The target is a sodium:proton antiporter from Pseudomonadota.

Target sequence: MRRVTAALGLTGRFVRALVLSAWQTVRVIFRASTDADRAPVPAFVRVRFAPMTETGAALLGCMVSLTPGTTTLDIDMGQHELLVHVLDRADIDGLVDGIRTDFEPGLLALFGTGEGA

Starting binder sequence: DKLLEAAEIILNDLELKLENAEKQFKAIKKRADDDDEDDAELADKMFEFLKKAFKAFIKAVKKIIELLNQ

Here is the predicted structure of the unmutated complex.
């Protein structure tokens, strides 16, 4: 029962993150259409996540991919890192913050291995 | 109209992202052997709900495109 509550909270936080990401993505596209010097610069970034099962990491990667402007390319279970393509490198801090505040706590409650010390 | 074109590009990208996310989730979960069946079922249910939320966003973008065509 508590696992269902954690799952619902995580889903709610995902929806919030989706809205914020979508707003930022629209702003980037709008700036690119009005000022060519402001075009988004894509980047590949590796983002560390707290120890969790492969199922938990798969959900994390999917949440990132379902966030506009980011796509999970690979999940490294050995290093606990996501390889993420971001549409605009300016959004990397938002990606990291979303993972740590919006996704990771619920995922750790559901799928954490207890190894994070 | 530049705004309409941007909205259509966003829509197509969102639909592709949904398809790719489902493929990645299933592939990684199929390799996972450190979960019991109840945890795997919970993860499946969560992913389906996340897809539903993402589809709602896609629907909103489609509505914006429809309004821009008027």
């Amino acid at each position: 029962m508590r696992r269902v509550t954690a799952a619902l909270g995580l889903t709610g936080r995902f929806v919030r993150a989706l809205v914020l990401s979508a707003w930022q993505t629209v702003r980037v596209i709008f700036r690119a259409s009005t000022d060519a010097d402001r075009a988004p610069v894509p980047a590949f970034v590796r983002v560390r996540f707290a120890p969790m099962t492969e199922t938990g990491a798969a959900l994390l990667g999917c949440m990132v991919s379902l966030t506009p402007g980011t796509t999970t390319l690979d999940i490294d279970m050995g290093q606990h890192e996501l390889l993420v393509h971001v549409l605009d490198r300016a959004d990397i801090d938002g990606l990291v913050d979303g993972i740590r505040t919006d996704f990771e706590p619920g995922l750790l409650a559901l799928f954490g291995t207890g190894e994070g010390a | 109209d530049k705004l309409l074109e941007a909205a259509e590009i966003i829509l197509n990208d969102l639909e592709l992202k949904l398809e790719n996310a489902e493929k990645q989730f299933k592939a990684i979960k199929k390799r996972a052997d450190d979960d019991d069946e109840d945890d795997a079922e919970l993860a499946d249910k969560m992913f389906e709900f996340l897809k539903k939320a993402f589809k709602a966003f896609i629907k909103a973008v489609k509505k914006i495109i429809e309004l821009l065509n008027q």

All structures and binding outcomes here are computed predictions, with no experimental measurements behind them.

## Positions 25, 39 and 46

Binder Phe25 rests on target Ala58, Leu59 and Cys62, binder Asp39 forms a salt bridge with target Arg3, and binder Met46 lies against target Ala7, Leu10, Leu59 and Leu110. What does p.Phe25Pro/p.Asp39Leu/p.Met46Lys do?

Predicted affinity falls sharply, and the starting design remains the baseline. The variant cannot be placed reliably on the target. Proline may disrupt the first helix, lysine brings charge among hydrophobic side chains, and leucine cannot form the salt bridge, so any of them could contribute.

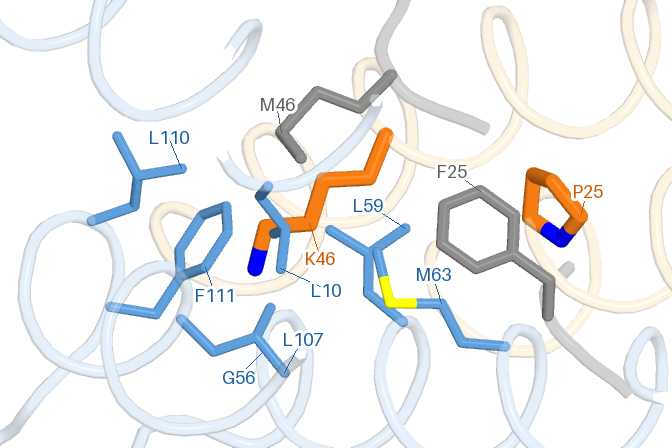
Mutations p.Met46Lys/p.Phe25Pro laid onto the earlier pose near target Leu10, Leu59 and Leu110, with old side chains gray, new ones orange and target residues blue. In every panel, a dashed line is a polar contact in that particular model; the description keeps to bonds found in a majority of the models.

## Reversing a charge

Binder Lys17, on the first helix, hydrogen-bonds to target Thr71 and the Thr70 backbone. How does p.Lys17Glu fare?

Predicted affinity is about the same, and the baseline stands. Glutamate bonds to the backbone of target Gly69 and Thr70, suggesting that this stretch accepts polar partners of either charge.

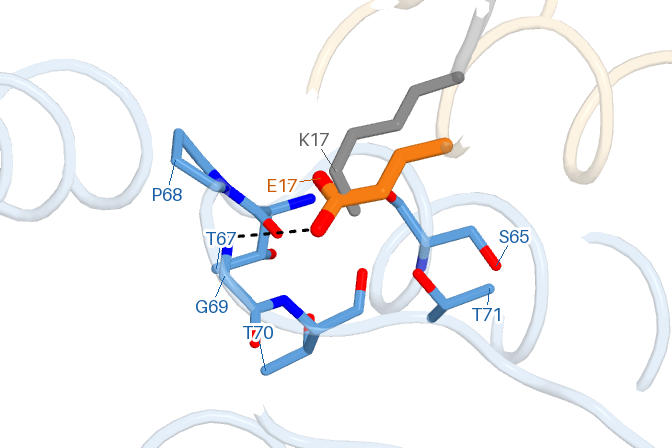
Mutation p.Lys17Glu beside target Gly69, Thr70 and Thr71.

## Along the second helix

Binder Asp39 touches target Phe111 as well as Arg3, while binder Ala43 and Phe49 meet target Leu59 and Thr11, respectively. What should we expect from p.Asp39Leu/p.Ala43Phe/p.Phe49Leu?

The variant comes out behind in the prediction and is dropped. With no dependable model of its complex, we can only suspect the loss of the salt bridge or crowding where phenylalanine replaces alanine.

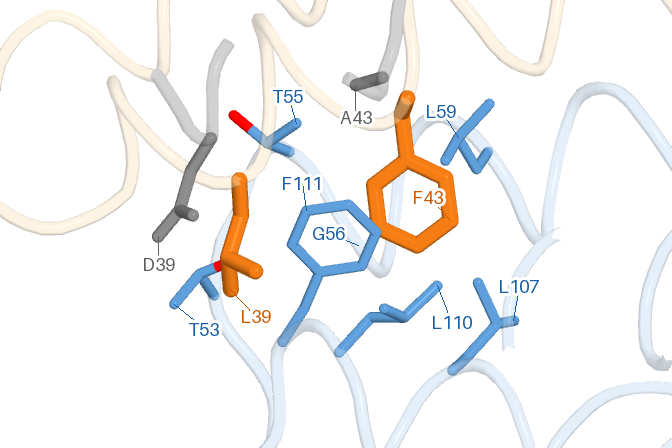
Mutations p.Ala43Phe/p.Asp39Leu laid onto the earlier pose near target Leu59, Leu110 and Phe111.

## A proline and two isoleucines

Binder Lys2 has no lasting partner, binder Phe49 sits on target Thr11, and binder Ala53 only grazes target Val15 and Leu18. Where does p.Lys2Pro/p.Phe49Ile/p.Ala53Ile take us?

Predicted affinity rises, making this the baseline. Binder Pro2 meets target Phe30, and binder Ile53 settles against target Phe14 and Val15, although binder Ile49 hardly reaches target Thr11. Added hydrophobic contact is the likely benefit, but no single mutation can claim it.

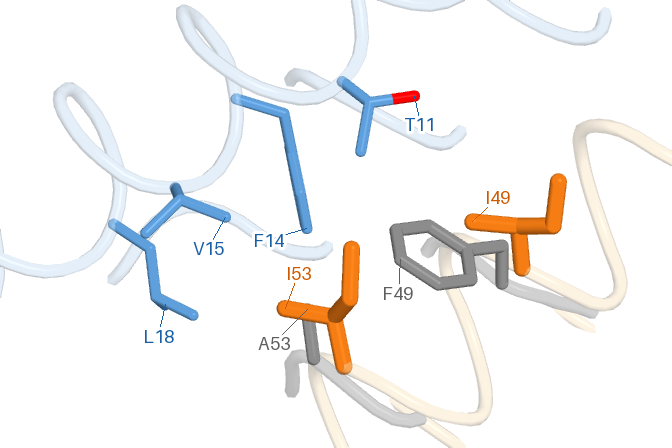
Mutations p.Ala53Ile/p.Phe49Ile with target Thr11, Phe14, Val15 and Leu18.

## Three basic residues

Binder Arg31 forms a salt bridge with target Glu54, whereas binder Lys52 and Lys63 make no consistent contact. Does p.Arg31Asn/p.Lys52Ser/p.Lys63Glu shift the balance?

The calculation has no clear preference, so the baseline is kept. Binder Asn31 merely brushes target Glu54, and the other new residues remain unengaged. The salt bridge appears dispensable.

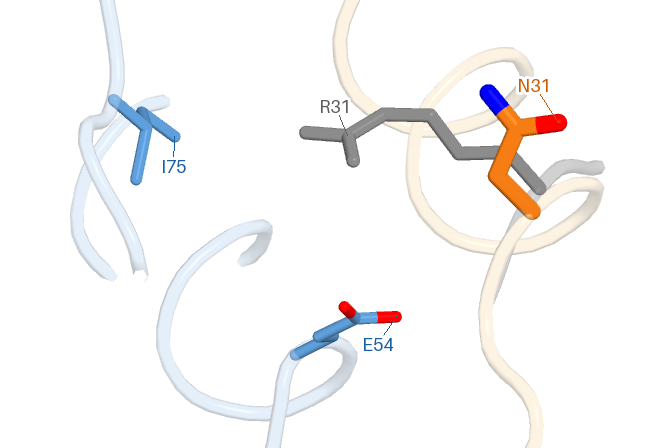
Mutation p.Arg31Asn near target Glu54 and Ile75.

## Glutamate in a new setting

In this baseline, binder Lys17 bonds to target Thr71 and the backbone of Ser65, Thr67 and Thr70, and leans on target Ser65 and Pro68. What does p.Lys17Glu do here?

It again comes out level in the prediction and is not adopted. Glutamate bonds only to the backbone of target Gly69, so lysine's elaborate network may be worth less than it looks.

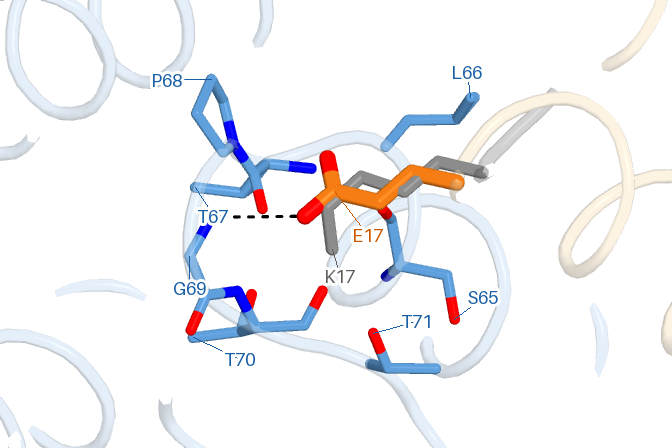
Mutation p.Lys17Glu alongside target Ser65 through Thr71.

## Three aromatic rings

Binder Phe25 covers target Ala58, Leu59 and Cys62. On the second helix, Phe54 contacts target Leu18 and Leu66, and binder Phe57 contacts target Leu18 and Ala22. What follows from p.Phe25Met/p.Phe54Met/p.Phe57Ile?

The variant is strongly disfavored by the calculation and discarded. No trustworthy binding arrangement emerges. All the replacements are hydrophobic, so size or shape probably matters at one or more of these sites.

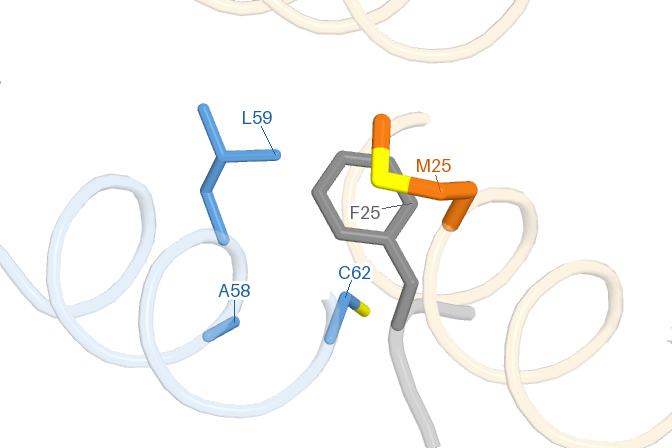
Mutation p.Phe25Met with target Ala58, Leu59 and Cys62.

## Positions 9, 17 and 34

Binder Ile9 rests on target Ile29, binder Lys17 bonds along the target's Ser65 to Thr71 stretch, and Asp34 in the binder's loop sits near the like charge of target Glu54. How about p.Ile9Val/p.Lys17Gln/p.Asp34Glu?

Predicted affinity hardly moves, and the baseline stays. The shorter valine only skims target Ile29, glutamine preserves the backbone hydrogen bonds, and binder Glu34 has no steady partner. The effects may be small or may cancel.

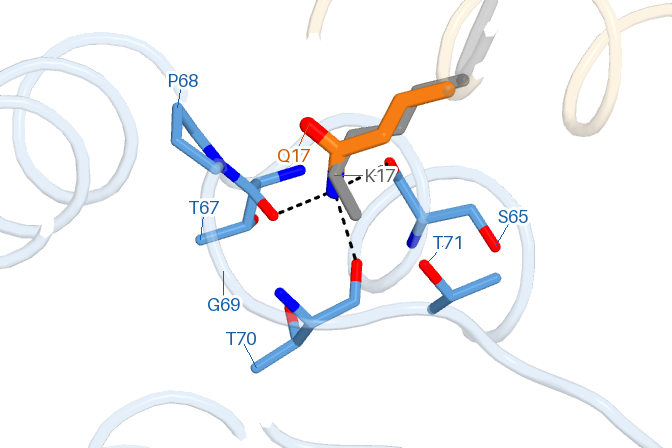
Mutation p.Lys17Gln near target Ser65, Thr67 and Thr70.

## Position 54 alone

Binder Phe54 lies against target Leu18 and Leu66. What happens when p.Phe54Thr puts a small polar residue there?

This mutation is expected to enhance affinity and joins the baseline. Threonine itself only grazes target Phe14 and Leu66. Elsewhere, binder Glu5, Ala6 and Ile10 gain contacts with target Ile29, Val26 and Ala22, respectively, while some contacts farther along the first helix disappear. Removing the ring may let the binder settle differently.

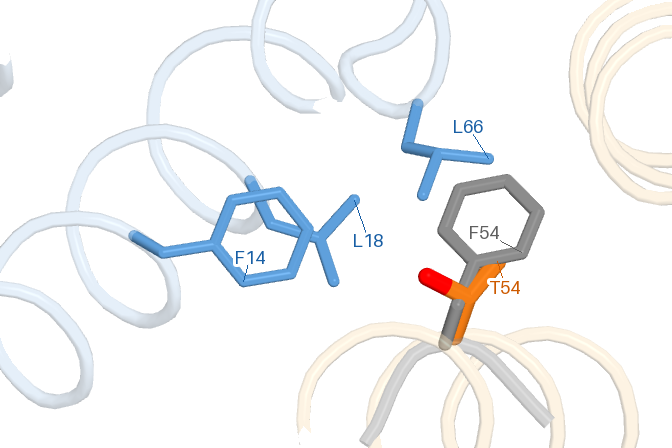
Mutation p.Phe54Thr among target Phe14, Leu18 and Leu66.

## Near the amino terminus

Binder Pro2 now touches target Phe30 and Ser33. Which way does p.Pro2Glu move things?

Predicted affinity falls, so proline stays. Glutamate hydrogen-bonds to target Ser33 but gives up Phe30. An exposed hydrogen bond competes with water and probably cannot repay the loss of proline's contact with the aromatic ring.

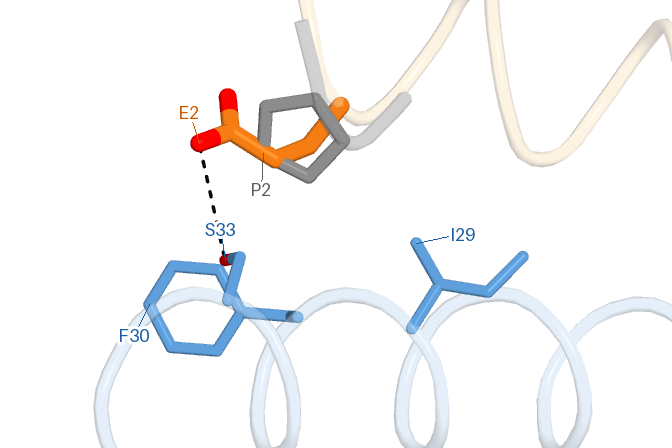
Mutation p.Pro2Glu beside target Ile29, Phe30 and Ser33.

## Along the first helix

Binder Leu3 brushes target Val26, binder Ile10 contacts target Ala22, Thr25 and Pro68, and binder Leu14 lies on target Leu66 and Pro68. What comes of p.Leu3Ala/p.Ile10Glu/p.Leu14Met?

The variant is inferior by the score and is set aside. Alanine reaches target Phe30, but glutamate retains only target Thr25 and methionine only target Pro68. Binder Pro2, Glu5 and Ala6 lose packing too. Charge at the largely nonpolar site around binder position 10 is a plausible cause, though it is not isolated.

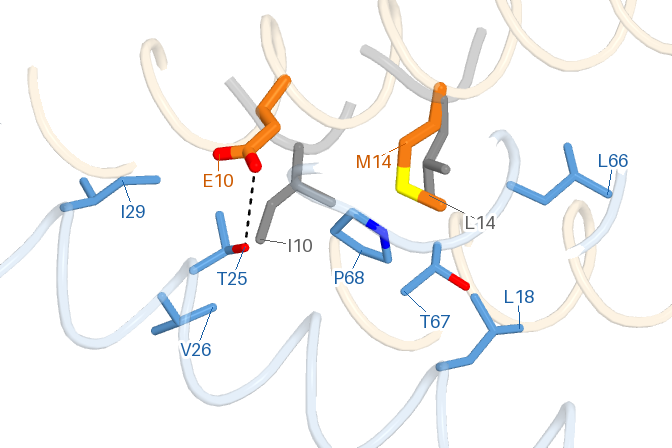
Mutations p.Ile10Glu/p.Leu14Met with target Thr25, Leu66 and Pro68.

## Positions 10, 17 and 50

Binder Ile10 sits among target Ala22, Thr25 and Pro68, binder Lys17 bonds to the target backbone, and binder Leu50 nestles against target Phe14 and Met63. How does the target receive p.Ile10Phe/p.Lys17Ile/p.Leu50Arg?

This variant comes out far behind in the prediction, leaving the baseline in place. Its position on the target is uncertain. Burying arginine in a hydrophobic patch is probably costly, although phenylalanine's bulk or the loss of lysine's hydrogen bonds could contribute.

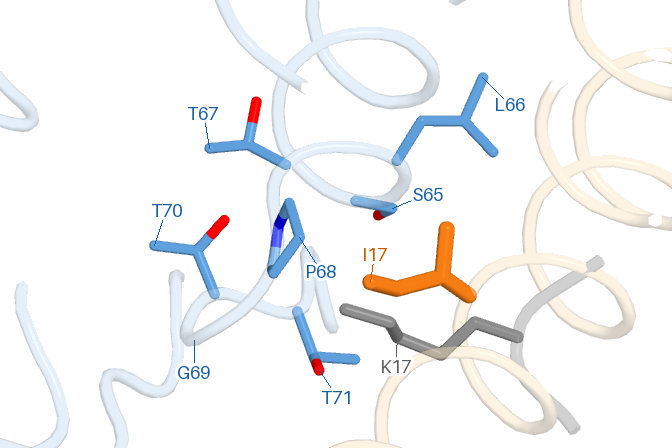
Mutation p.Lys17Ile beside target Ser65 through Thr71.

## A glycine and two valines

Binder Lys17 bonds to the backbone of target Ser65, Thr67 and Thr70, binder Ala32 skims target Glu54 and Thr55, and binder Ile53 contacts target Phe14 and Val15. What would you guess for p.Lys17Gly/p.Ala32Val/p.Ile53Val?

It is roughly equal by the score and is not carried forward. Glycine loses the hydrogen bonds, binder Val32 remains marginal, and binder Val53 keeps isoleucine's partners. Lysine seems unnecessary here, though new packing by binder Asp13 and Ala21 may compensate.

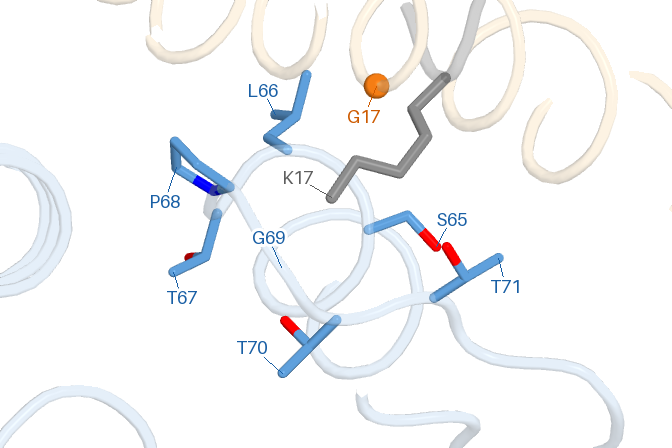
Mutation p.Lys17Gly near target Ser65, Leu66, Thr67 and Thr70.

## In the connecting loop

Binder Asp35 hydrogen-bonds to target Thr53 and Thr55. What is the effect of p.Asp35His?

Predicted affinity is essentially unchanged, and aspartate is retained. Histidine finds no regular partner, while binder Ala32 gains contact with target Glu54. These loop hydrogen bonds apparently add little overall.

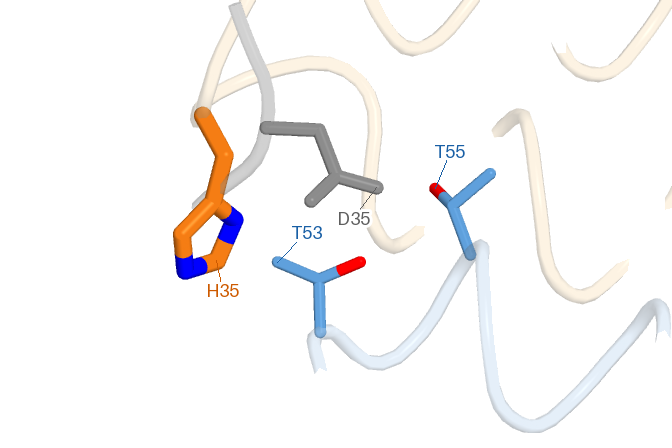
Mutation p.Asp35His with target Thr53 and Thr55.

## Position 50 alone

Binder Leu50 lies against target Phe14 and Met63. How does p.Leu50Glu compare?

It is expected to reduce affinity greatly and is rejected. No reliable complex is found. The likely reason is that a carboxylate must shed water to enter this nonpolar site and gets nothing in return. The arginine variant fits the same intolerance of charge.

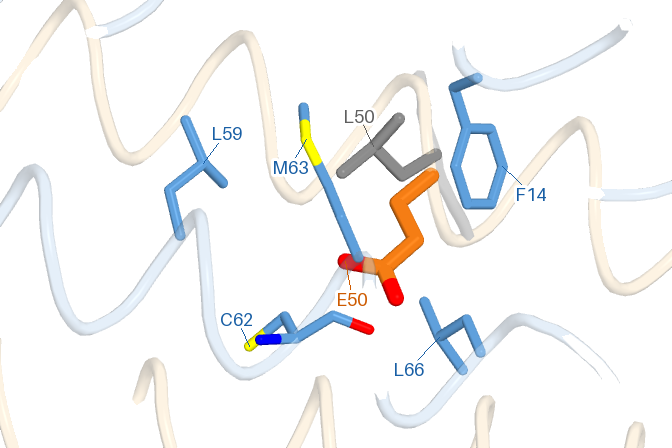
Mutation p.Leu50Glu laid onto the earlier pose near target Phe14, Met63 and Leu66.

## Positions 17 and 34

Binder Lys17 still bonds to the backbone of target Ser65, Thr67 and Thr70, while binder Asp34 has no persistent contact. Where does p.Lys17Thr/p.Asp34His land?

Predicted affinity falls steeply, and the baseline holds. Threonine keeps only the bond to target Ser65, but the glycine variant loses even that without penalty. The contacts do not explain this result.

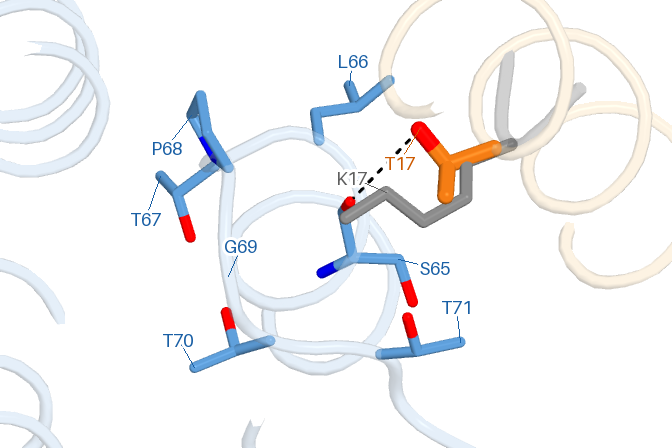
Mutation p.Lys17Thr alongside target Ser65 through Thr71.

## Positions 10 and 24

Binder Ile10 touches target Ala22, Thr25 and Pro68, while binder Gln24 now scarcely reaches target Thr72 and Leu73. What does p.Ile10Leu/p.Gln24Met bring?

The pair is favored by the calculation and enters the baseline. Leucine keeps isoleucine's partners and adds target Val26, and methionine lies across target Gly61, Cys62 and Thr72. Both plausibly improve the nonpolar fit, though their shares cannot be separated.

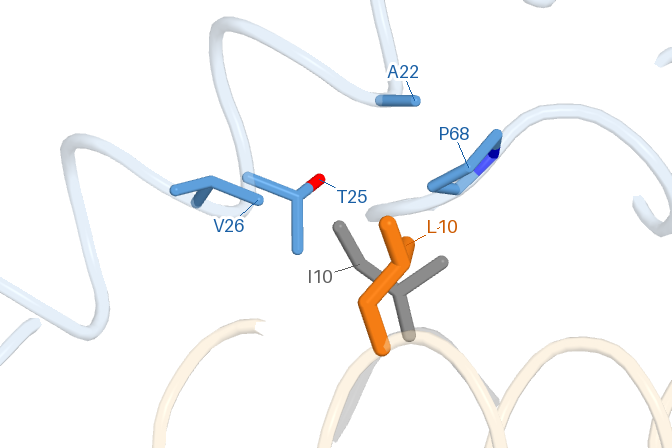
Mutation p.Ile10Leu among target Ala22, Thr25, Val26 and Pro68.

## Positions 17, 21 and 42

Binder Lys17 touches target Ser65 and bonds to the Thr67 and Thr70 backbone. Binder Ala21 meets target Cys62 and Leu66, and binder Leu42 meets target Leu110 and Phe111. What happens with p.Lys17Glu/p.Ala21Thr/p.Leu42Ile?

The variant comes out ahead in the prediction and becomes the baseline. Glutamate rests against target Thr71 and hydrogen-bonds to it, threonine keeps alanine's partners, and isoleucine turns to target Arg3. Since glutamate alone is neutral in earlier baselines, the gain may come from fuller packing by threonine, from isoleucine, or from the combination.

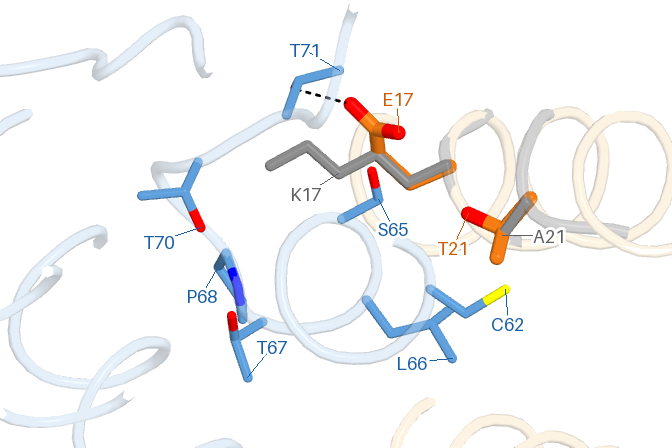
Mutations p.Lys17Glu/p.Ala21Thr with target Cys62, Leu66 and Thr71.

## What the target wants

This last variant is the best overall, far superior to the start by the score, and its interface is modelled with confidence. It carries p.Lys2Pro/p.Ile10Leu/p.Lys17Glu/p.Ala21Thr/p.Gln24Met/p.Leu42Ile/p.Phe49Ile/p.Ala53Ile/p.Phe54Thr.

Final binder sequence: DPLLEAAEILLNDLELELENTEKMFKAIKKRADDDDEDDAEIADKMFEILKKITKAFIKAVKKIIELLNQ

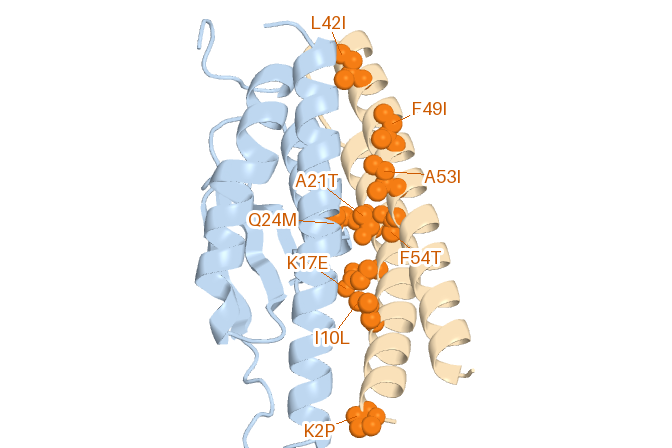
The whole final complex, with the target pale blue, the binder pale orange and side chains that differ from the start as orange spheres.

The predictions favor a long, well-fitted hydrophobic face across both binder helices. On the first, they favor proline at position 2 against target Phe30, leucine at 10 among target Ala22, Val26 and Pro68, and threonine at 21, methionine at 24 and phenylalanine at 25 around target Cys62. On the second, the clearest case is leucine at 50 against target Phe14 and Met63. Binder Met46, Ile53 and Phe57 extend that face, though they are tested only in combinations. At binder position 54, small threonine is preferred to phenylalanine.

Polar contacts look more negotiable. Those of binder Arg31 and Asp35 can go, and position 17 accepts several side chains, although variants with threonine or isoleucine there fare badly alongside other mutations. Binder Asp39, paired with target Arg3, is prudent to keep, since both variants lacking it are disfavored.

Above all, the predictions argue against charge at binder position 50, and also against trading Pro2 for glutamate. Less directly, they discourage charge at 10 or 46, proline within the first helix's core, and replacing the rings at 25 and 57 together.